Student: This target, a thioredoxin from an unclassified member of the Acidobacteriota, has a striking cysteine at the binding site, just ahead of two prolines. How does the minibinder approach it?

The target sequence is MLELFDKTFDDTVSKTKGLILIDCYSEDCPPCQALEPILDKLKMEFSGRVTFFKLNVLKNPDMMGRFSLFSVPTLLFIYQGKPIAEIIGAFPEKTIHLKMQSLLEGIPEFQVD

The starting binder is QRFSKDEFIEFIKEELKKIGLNPDDFTLEVKDKDDRYYLKVSRKDDDLLSVYFLFGKDADAESVDRAVEIIKRVFKR

Predicted starting complex, target first:
Amino acid sequence: MLELFDKTFDDTVSKTKGLILIDCYSEDCPPCQALEPILDKLKMEFSGRVTFFKLNVLKNPDMMGRFSLFSVPTLLFIYQGKPIAEIIGAFPEKTIHLKMQSLLEGIPEFQVD
Amino acid sequence: QRFSKDEFIEFIKEELKKIGLNPDDFTLEVKDKDDRYYLKVSRKDDDLLSVYFLFGKDADAESVDRAVEIIKRVFKR
């Protein structure tokens, strides 16, 4: 999973098509660590539809403030440069999967022909 | 407003009571690192779900109100 930084956030997001999931985390965060294997599995399953990034909130204060990232873990969903959803806290894979699928159904690029 | 570690924990407990939650049902741990308070919240009988809140030591009432609302939402039975 690629890291985002204050200086690279806007350029990277603007060049990324489709749904973006950002794993907003901090160091020494056991629930953040518990999400890692879940997100690795979901990254493989949603390859080509969802692009996954990581953001260390305490090392990136501009993004922390801009998106109000005052609790971790937070999964931030971005579409066309805009935040469209979030999941706060470490939830089971099934809950995250259902949220991702629901968001994709609302995006014209991924609707059934 | 600057809080000591103990003052901060007591403030969180009082806000939990105001919304009908029993603070004794939760583990509330504060870590002091890099000029911030990290508040870890989990239920004592189910610590699989936890959230870390990231406060400055001069946290205001709005940031505490936001945290308590998140606690209510995340740990709702």

Tutor: Mainly with its third strand. There, Tyr52 rests on the target's Cys29, Pro30 and Pro31, while the backbones of Tyr52 and Leu54 hydrogen-bond to the target's Val72 and Phe70. All structures and effects on binding here come from computation, so they are plausible estimates rather than measurements.

Student: The first mutant has tryptophan in place of the binder's loop residue Ser50 and arginine in place of Val51, in the third strand. Would it bind better or worse than the start?

Tutor: Worse, by prediction. The original residues only graze the target, Ser50 at Pro31 and Ala90, Val51 at Ser71, Val72 and Gly89. The mutant cannot be placed reliably. Added bulk may be the trouble, but either mutation could be responsible.

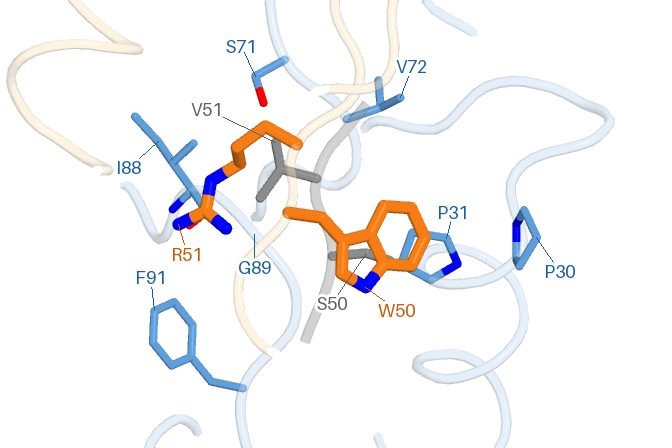
Tryptophan in place of Ser50 and arginine in place of Val51 near the target's Pro31 and Gly89, with old side chains gray, new ones orange and target residues blue. Throughout, dashed lines are the polar contacts of just the one model drawn; the discussion ignores those that don't recur across predictions.

Student: I need something at least as good as the start. Does glutamine in place of Tyr52 clear that bar?

Tutor: Yes, it is predicted to surpass it, becoming the best design so far. Glutamine gives up the ring's packing on the target's prolines and Val72, but keeps the Cys29 contact and the backbone bond, and hydrogen-bonds to the target's Asp28 backbone. Binder Ser50 gains a backbone bond to target Ala90, and binder Val51 settles on target Gly89. A slimmer, polar side chain may let the strand sit closer.

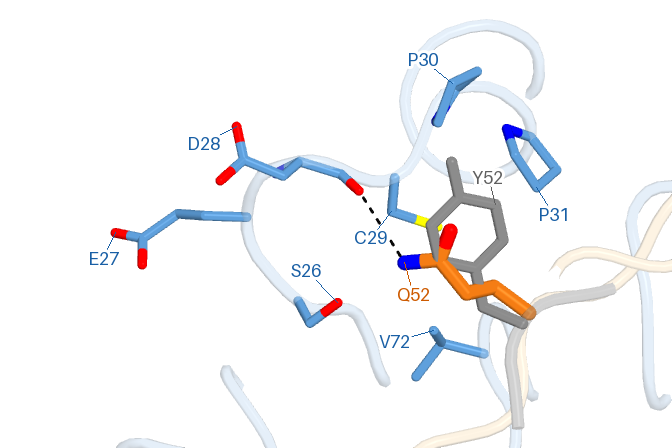
Glutamine in place of Tyr52, beside the target's Asp28, Cys29 and Val72.

Student: With Gln52 kept, is proline in place of Val51 likely to harm binding?

Tutor: Yes, likely very harmful. Valine lies against the target's Gly89, whereas proline leaves no trustworthy binding arrangement. Proline restricts the backbone and lacks an amide hydrogen, so it probably distorts the strand that pairs with the target.

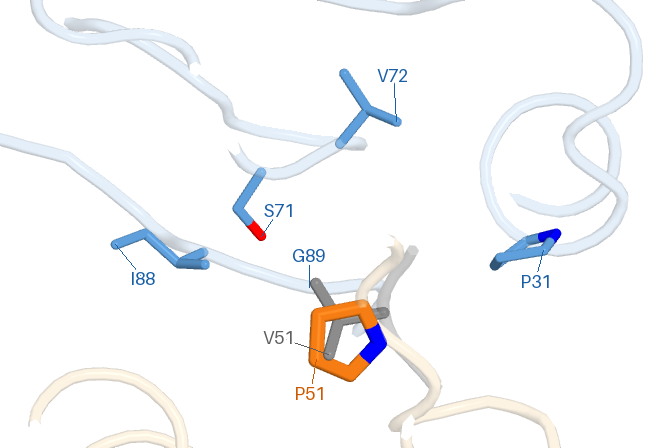
Proline in place of Val51, near the target's Ile88 and Gly89.

Student: How would tyrosine in place of Leu54, with arginine in place of Val74 in the second helix, compare with the best design so far?

Tutor: It is predicted to bind far worse. Leu54 nestles among the target's Leu58, Met64 and Val72, and Val74 meets the target's Ile88. The mutant has no dependable fit. Both mutations bring larger, more polar groups to greasy surfaces, so either could be at fault.

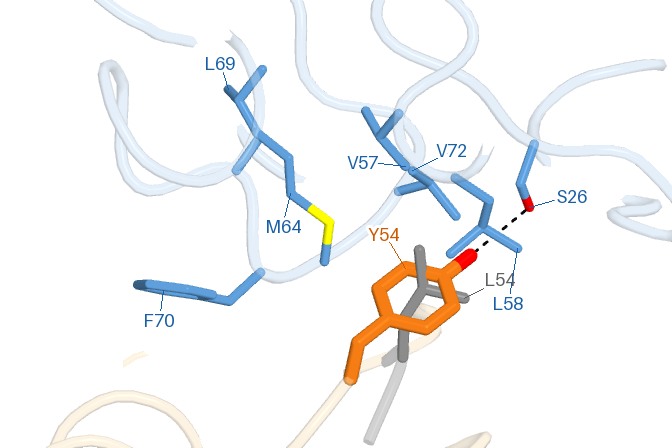
Tyrosine in place of Leu54, among the target's Leu58, Met64 and Val72.

Student: Does asparagine in place of Lys40, in the second strand, plus isoleucine in place of the loop's Leu48 hold up?

Tutor: Yes, the pair is expected to bind better, and both are carried forward. Position 40 skims the target's Pro30 before and after. Leu48 only brushed the target's Ala90, but isoleucine presses on its Phe91 and Pro92. Binder Gln52 also gains a hydrogen bond to target Ser26 and packing on target Val72. The new hydrophobic contact plausibly helps, though neither mutation is tested alone.

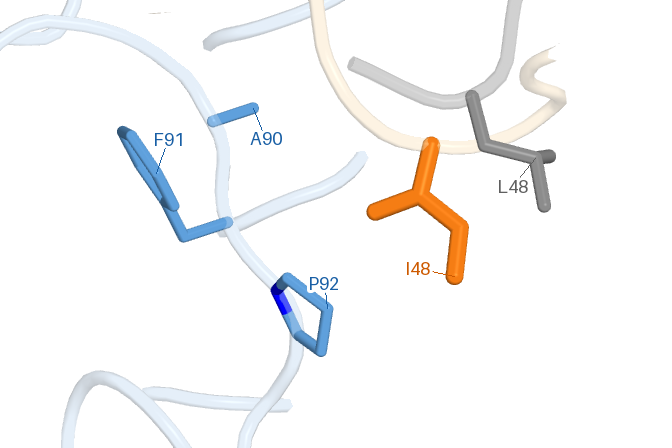
Isoleucine in place of Leu48, beside the target's Ala90, Phe91 and Pro92.

Student: Is isoleucine in place of Leu54 likely to hurt?

Tutor: No, it is likely neutral, and leucine stays. Isoleucine retains the target's Leu58 and Met64 and the backbone bond to its Phe70. It misses target Val72, and binder Ile70 slips off target Ile88, but a similarly sized hydrocarbon seems sufficient.

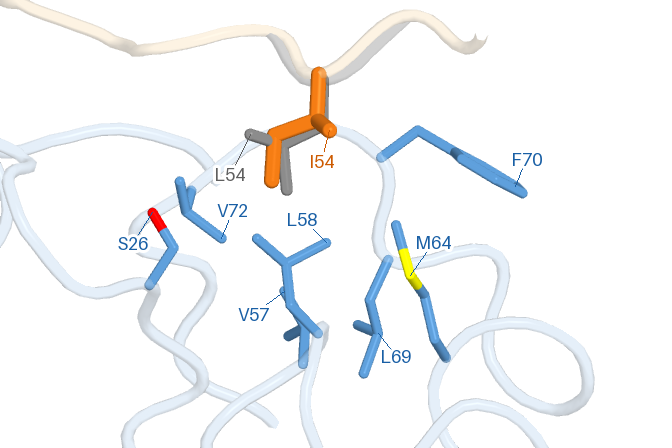
Isoleucine in place of Leu54, near the target's Leu58 and Met64.

Student: Would alanine in place of Leu54 bind better or worse?

Tutor: Far worse, the prediction says. Alanine hardly reaches the target's Leu58, and the other contacts of position 54 vanish, backbone bond included. The binder's Arg36, Ile48 and Ile70 also lose packing, although its Leu49 picks up target Gly89 and Ala90. Filling this hydrophobic patch apparently anchors the wider interface.

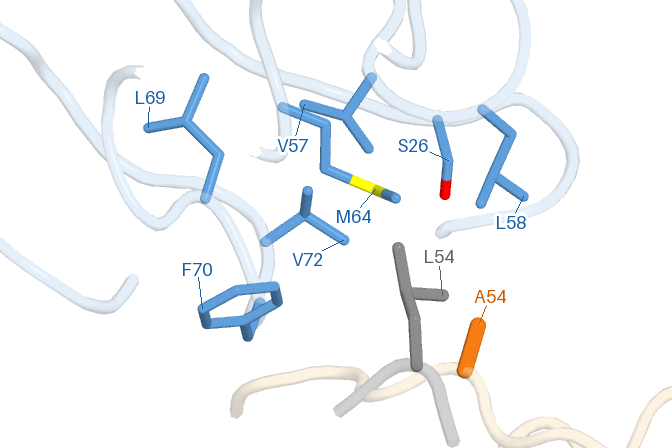
Alanine in place of Leu54, facing the target's Leu58, Met64 and Val72.

Student: Does glutamate in place of Gln52 at least match the best design so far?

Tutor: No, its predicted binding falls short. Only the backbone bond to the target's Val72 survives at this position. Glutamate has glutamine's shape but lacks its hydrogen-bond donor, and brings negative charge near the target's Asp28. That probably explains losing the bonds to target Ser26 and Asp28.

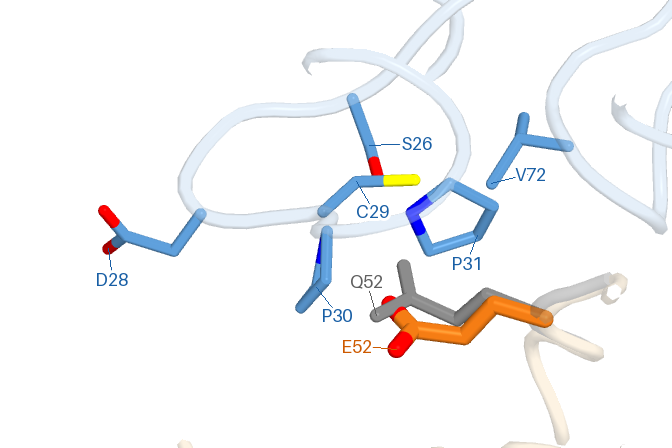
Glutamate in place of Gln52, near the target's Ser26 and Asp28.

Student: Are histidine in place of Ser50 and isoleucine in place of Gln52 likely to do harm together?

Tutor: Yes, weaker binding is expected. Histidine preserves serine's contact with the target's Pro31 and backbone bond to its Ala90. Isoleucine leans on target Cys29 and Pro31 but cannot make glutamine's side-chain hydrogen bonds. That loss is a reasonable suspect, though histidine may contribute.

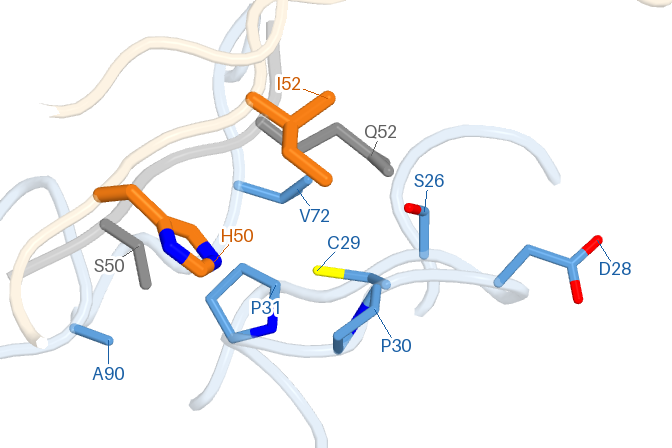
Histidine in place of Ser50 and isoleucine in place of Gln52, near the target's Cys29, Pro31 and Ala90.

Student: Which way would binding go with alanine in place of Val51 and tryptophan in place of the second helix's Arg73?

Tutor: It is predicted to be far worse. Alanine only grazes the target's Gly89, where valine sat snugly. Tryptophan forfeits arginine's salt bridge with the target's Glu86 and finds no lasting partner. Binder Ile48 also leaves target Phe91. The blame cannot be divided between the mutations.

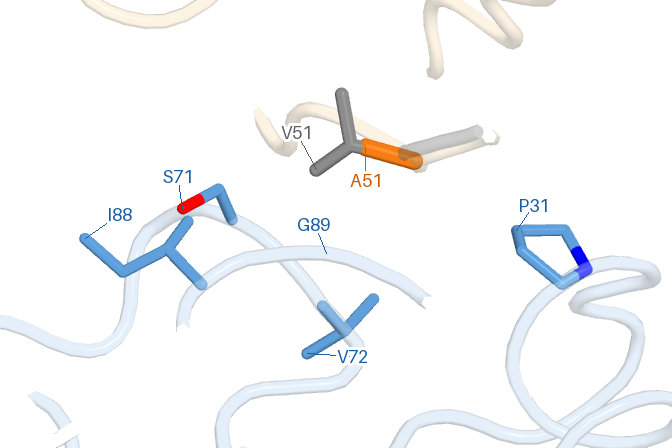
Alanine in place of Val51, near the target's Val72 and Gly89.

Student: Does phenylalanine in place of Asn40 meet the standard of the best design so far?

Tutor: Yes, it matches it in predicted binding, but is not kept. Asparagine skims the target's Pro30, while the ring rests on its Pro31. Meanwhile binder Gln52 loses its Ser26 bond and Val72 packing on the target, so gain and loss may cancel.

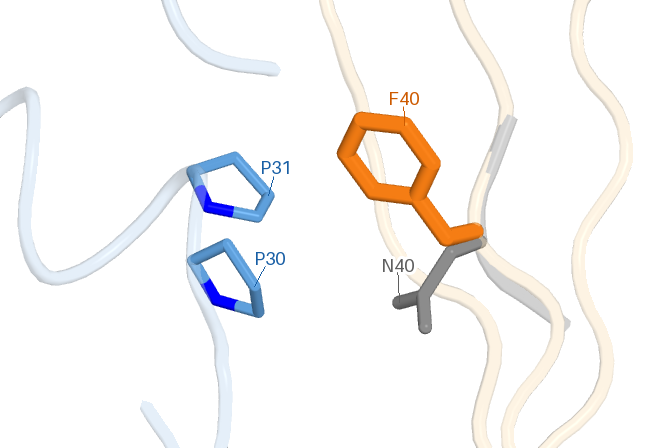
Phenylalanine in place of Asn40, beside the target's Pro30 and Pro31.

Student: Is glutamine in place of Arg36, in the second strand, likely to be harmful?

Tutor: Yes, it probably weakens binding. Arginine lies against the target's Leu58, which glutamine scarcely reaches. Arginine's long hydrocarbon stem may supply the packing, although losing its charge could matter too.

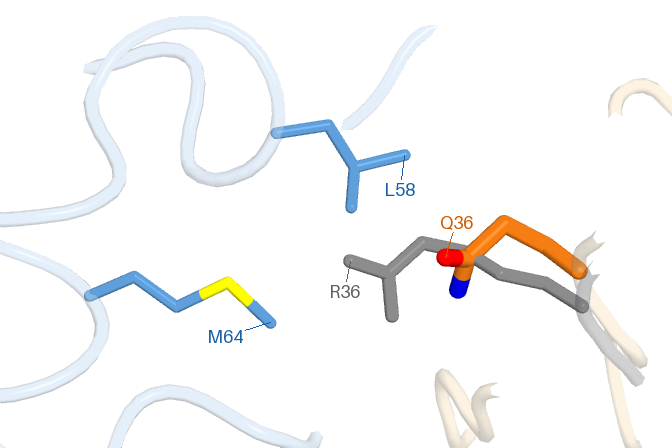
Glutamine in place of Arg36, near the target's Leu58 and Met64.

Student: Would valine in place of Ile70, in the second helix, bind better or worse?

Tutor: Neither; predicted binding is about the same, and isoleucine stays. One carbon shorter, valine largely loses touch with the target's Ile88, suggesting that this contact contributes little.

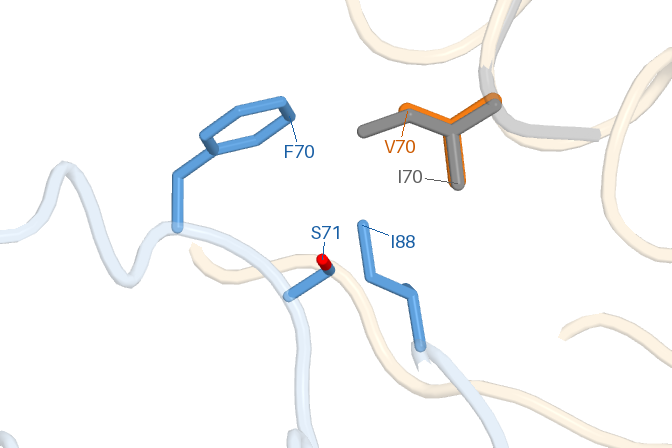
Valine in place of Ile70, near the target's Ile88.

Student: Does leucine in place of Tyr38, in the second strand, clear the bar?

Tutor: Yes, it is predicted to draw level, so nothing changes. Tyrosine rests on the target's Leu58, while leucine merely brushes its Asp28. The ring seems dispensable, perhaps because the binder's Arg36 and Leu54 still cover that leucine.

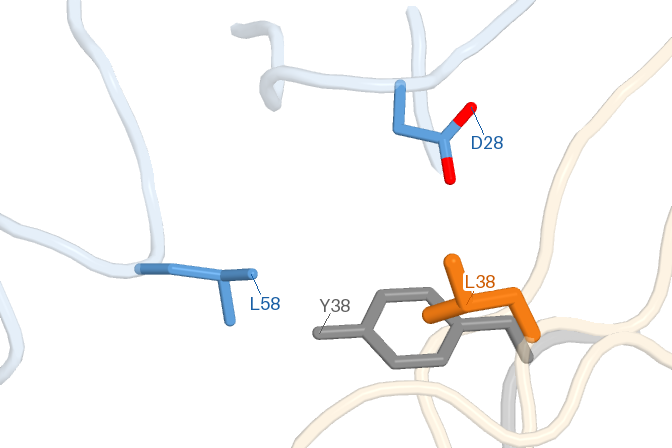
Leucine in place of Tyr38, with the target's Asp28 and Leu58.

Student: Is arginine in place of Leu49, in the loop, likely to damage binding?

Tutor: No, it is likely beneficial, and this becomes the best design so far. Both side chains lie against the target's Phe91, so the contacts do not explain the gain. Arginine may pair favorably with the aromatic ring or suit a partly exposed position, but that is conjecture.

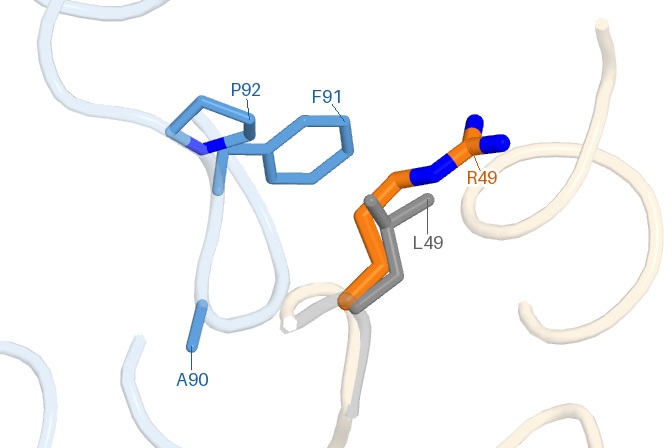
Arginine in place of Leu49, beside the target's Phe91.

Student: With Arg49 present, would isoleucine in place of Leu54 be better or worse?

Tutor: Neither, according to the prediction, and leucine remains. Isoleucine again gives up the target's Val72 while holding its Leu58, Met64 and Phe70 backbone, which appear to be enough.

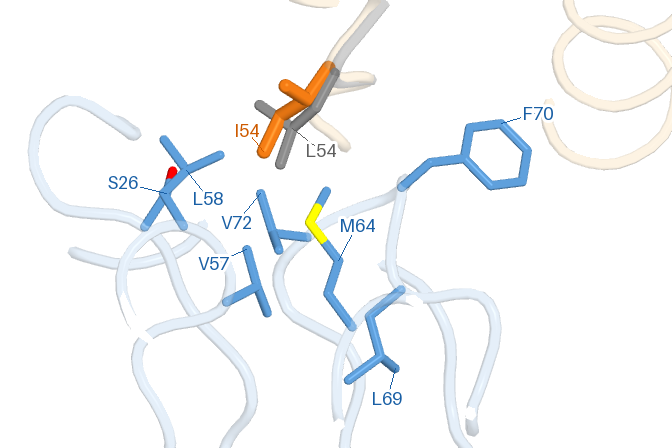
Isoleucine in place of Leu54, with the target's Leu58, Phe70 and Val72.

Student: Does isoleucine in place of Leu54 keep pace when joined by glutamate in place of Lys18, in the first helix?

Tutor: Yes, expected binding is about equal, and neither is adopted. Position 18 has no lasting target contact with either charge, and isoleucine behaves as before. The binder's Phe53, Arg66 and Ile70 gain contacts with target Phe70, to no evident benefit.

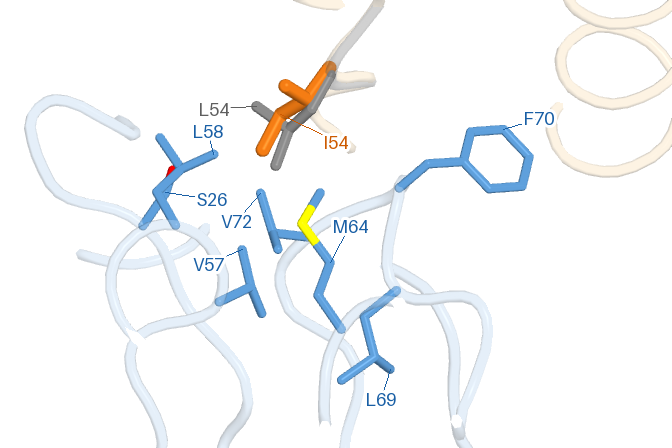
Isoleucine in place of Leu54, near the target's Met64 and Phe70.

Student: Is tryptophan in place of Phe53, in the third strand, likely to hurt?

Tutor: Yes, it is likely harmful. Phenylalanine sits on the target's Ser71, while tryptophan moves to its Phe70. Binder Arg73 gains a salt bridge with target Glu86, among other new contacts, but binder Lys31 loses its bridge to target Asp28, and binder Leu54 leaves target Met64. The larger ring may shift the binder out of its best fit.

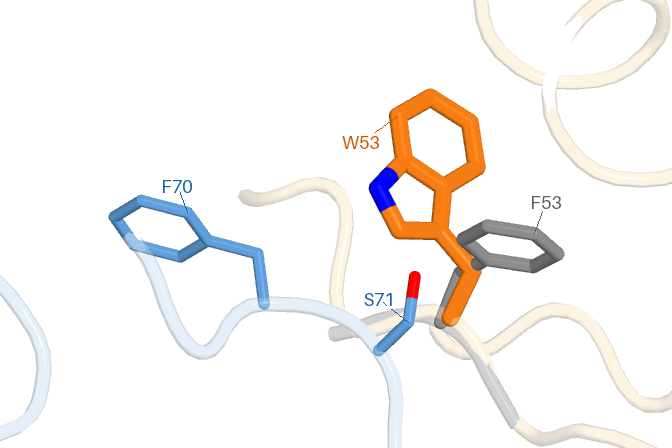
Tryptophan in place of Phe53, beside the target's Phe70 and Ser71.

Student: Would serine in place of Asp45, in a loop, bind better or worse?

Tutor: Neither; the computed outcome is about the same, and aspartate stays. Neither residue makes steady contact with the target, which probably explains the indifference.

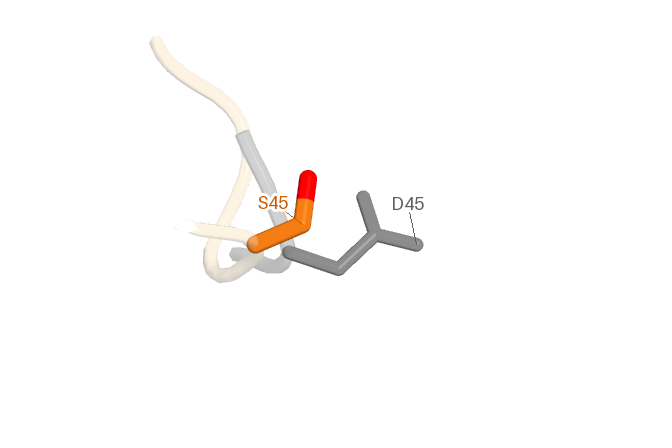
Serine in place of Asp45, with no target residue close enough to draw.

Student: Which design comes out best overall?

Tutor: The one carrying Asn40, Ile48, Arg49 and Gln52. It is predicted to bind far better than the start, with a confidently modelled interface.

Its sequence is QRFSKDEFIEFIKEELKKIGLNPDDFTLEVKDKDDRYYLNVSRKDDDIRSVQFLFGKDADAESVDRAVEIIKRVFKR

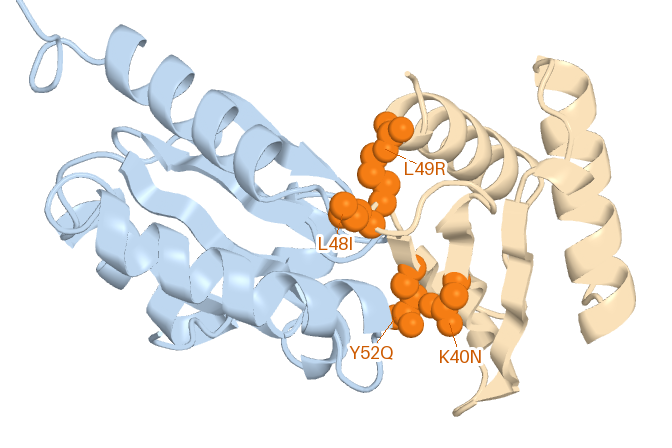
The final complex, with the target pale blue, the binder pale orange and side chains that differ from the start as orange spheres.

Student: So what does this target want from a binder?

Tutor: The predictions favor a strand and adjoining loop whose backbone, at positions 50, 52 and 54, bonds to the target's Ala90, Val72 and Phe70. Position 52 does best with glutamine, a neutral amide reaching the target's Ser26 and Asp28. Position 54 needs leucine or isoleucine against the target's Leu58 and Met64, supported by the binder's long Arg36. Valine suits 51 and phenylalanine 53. Around the target's Phe91, the favored design has isoleucine at 48, arginine at 49 and valine at 74, while its Lys31 and Lys33 pair with target Asp28. Binder positions 38, 40, 45 and 70 tolerate the alternatives tried.

The predictions argue against proline at 51, negative charge at 52, tryptophan at 53, alanine at 54 and glutamine at 36. Bulky replacements at 50, 51, 54 and 74 also look risky, though that evidence comes only from paired mutations.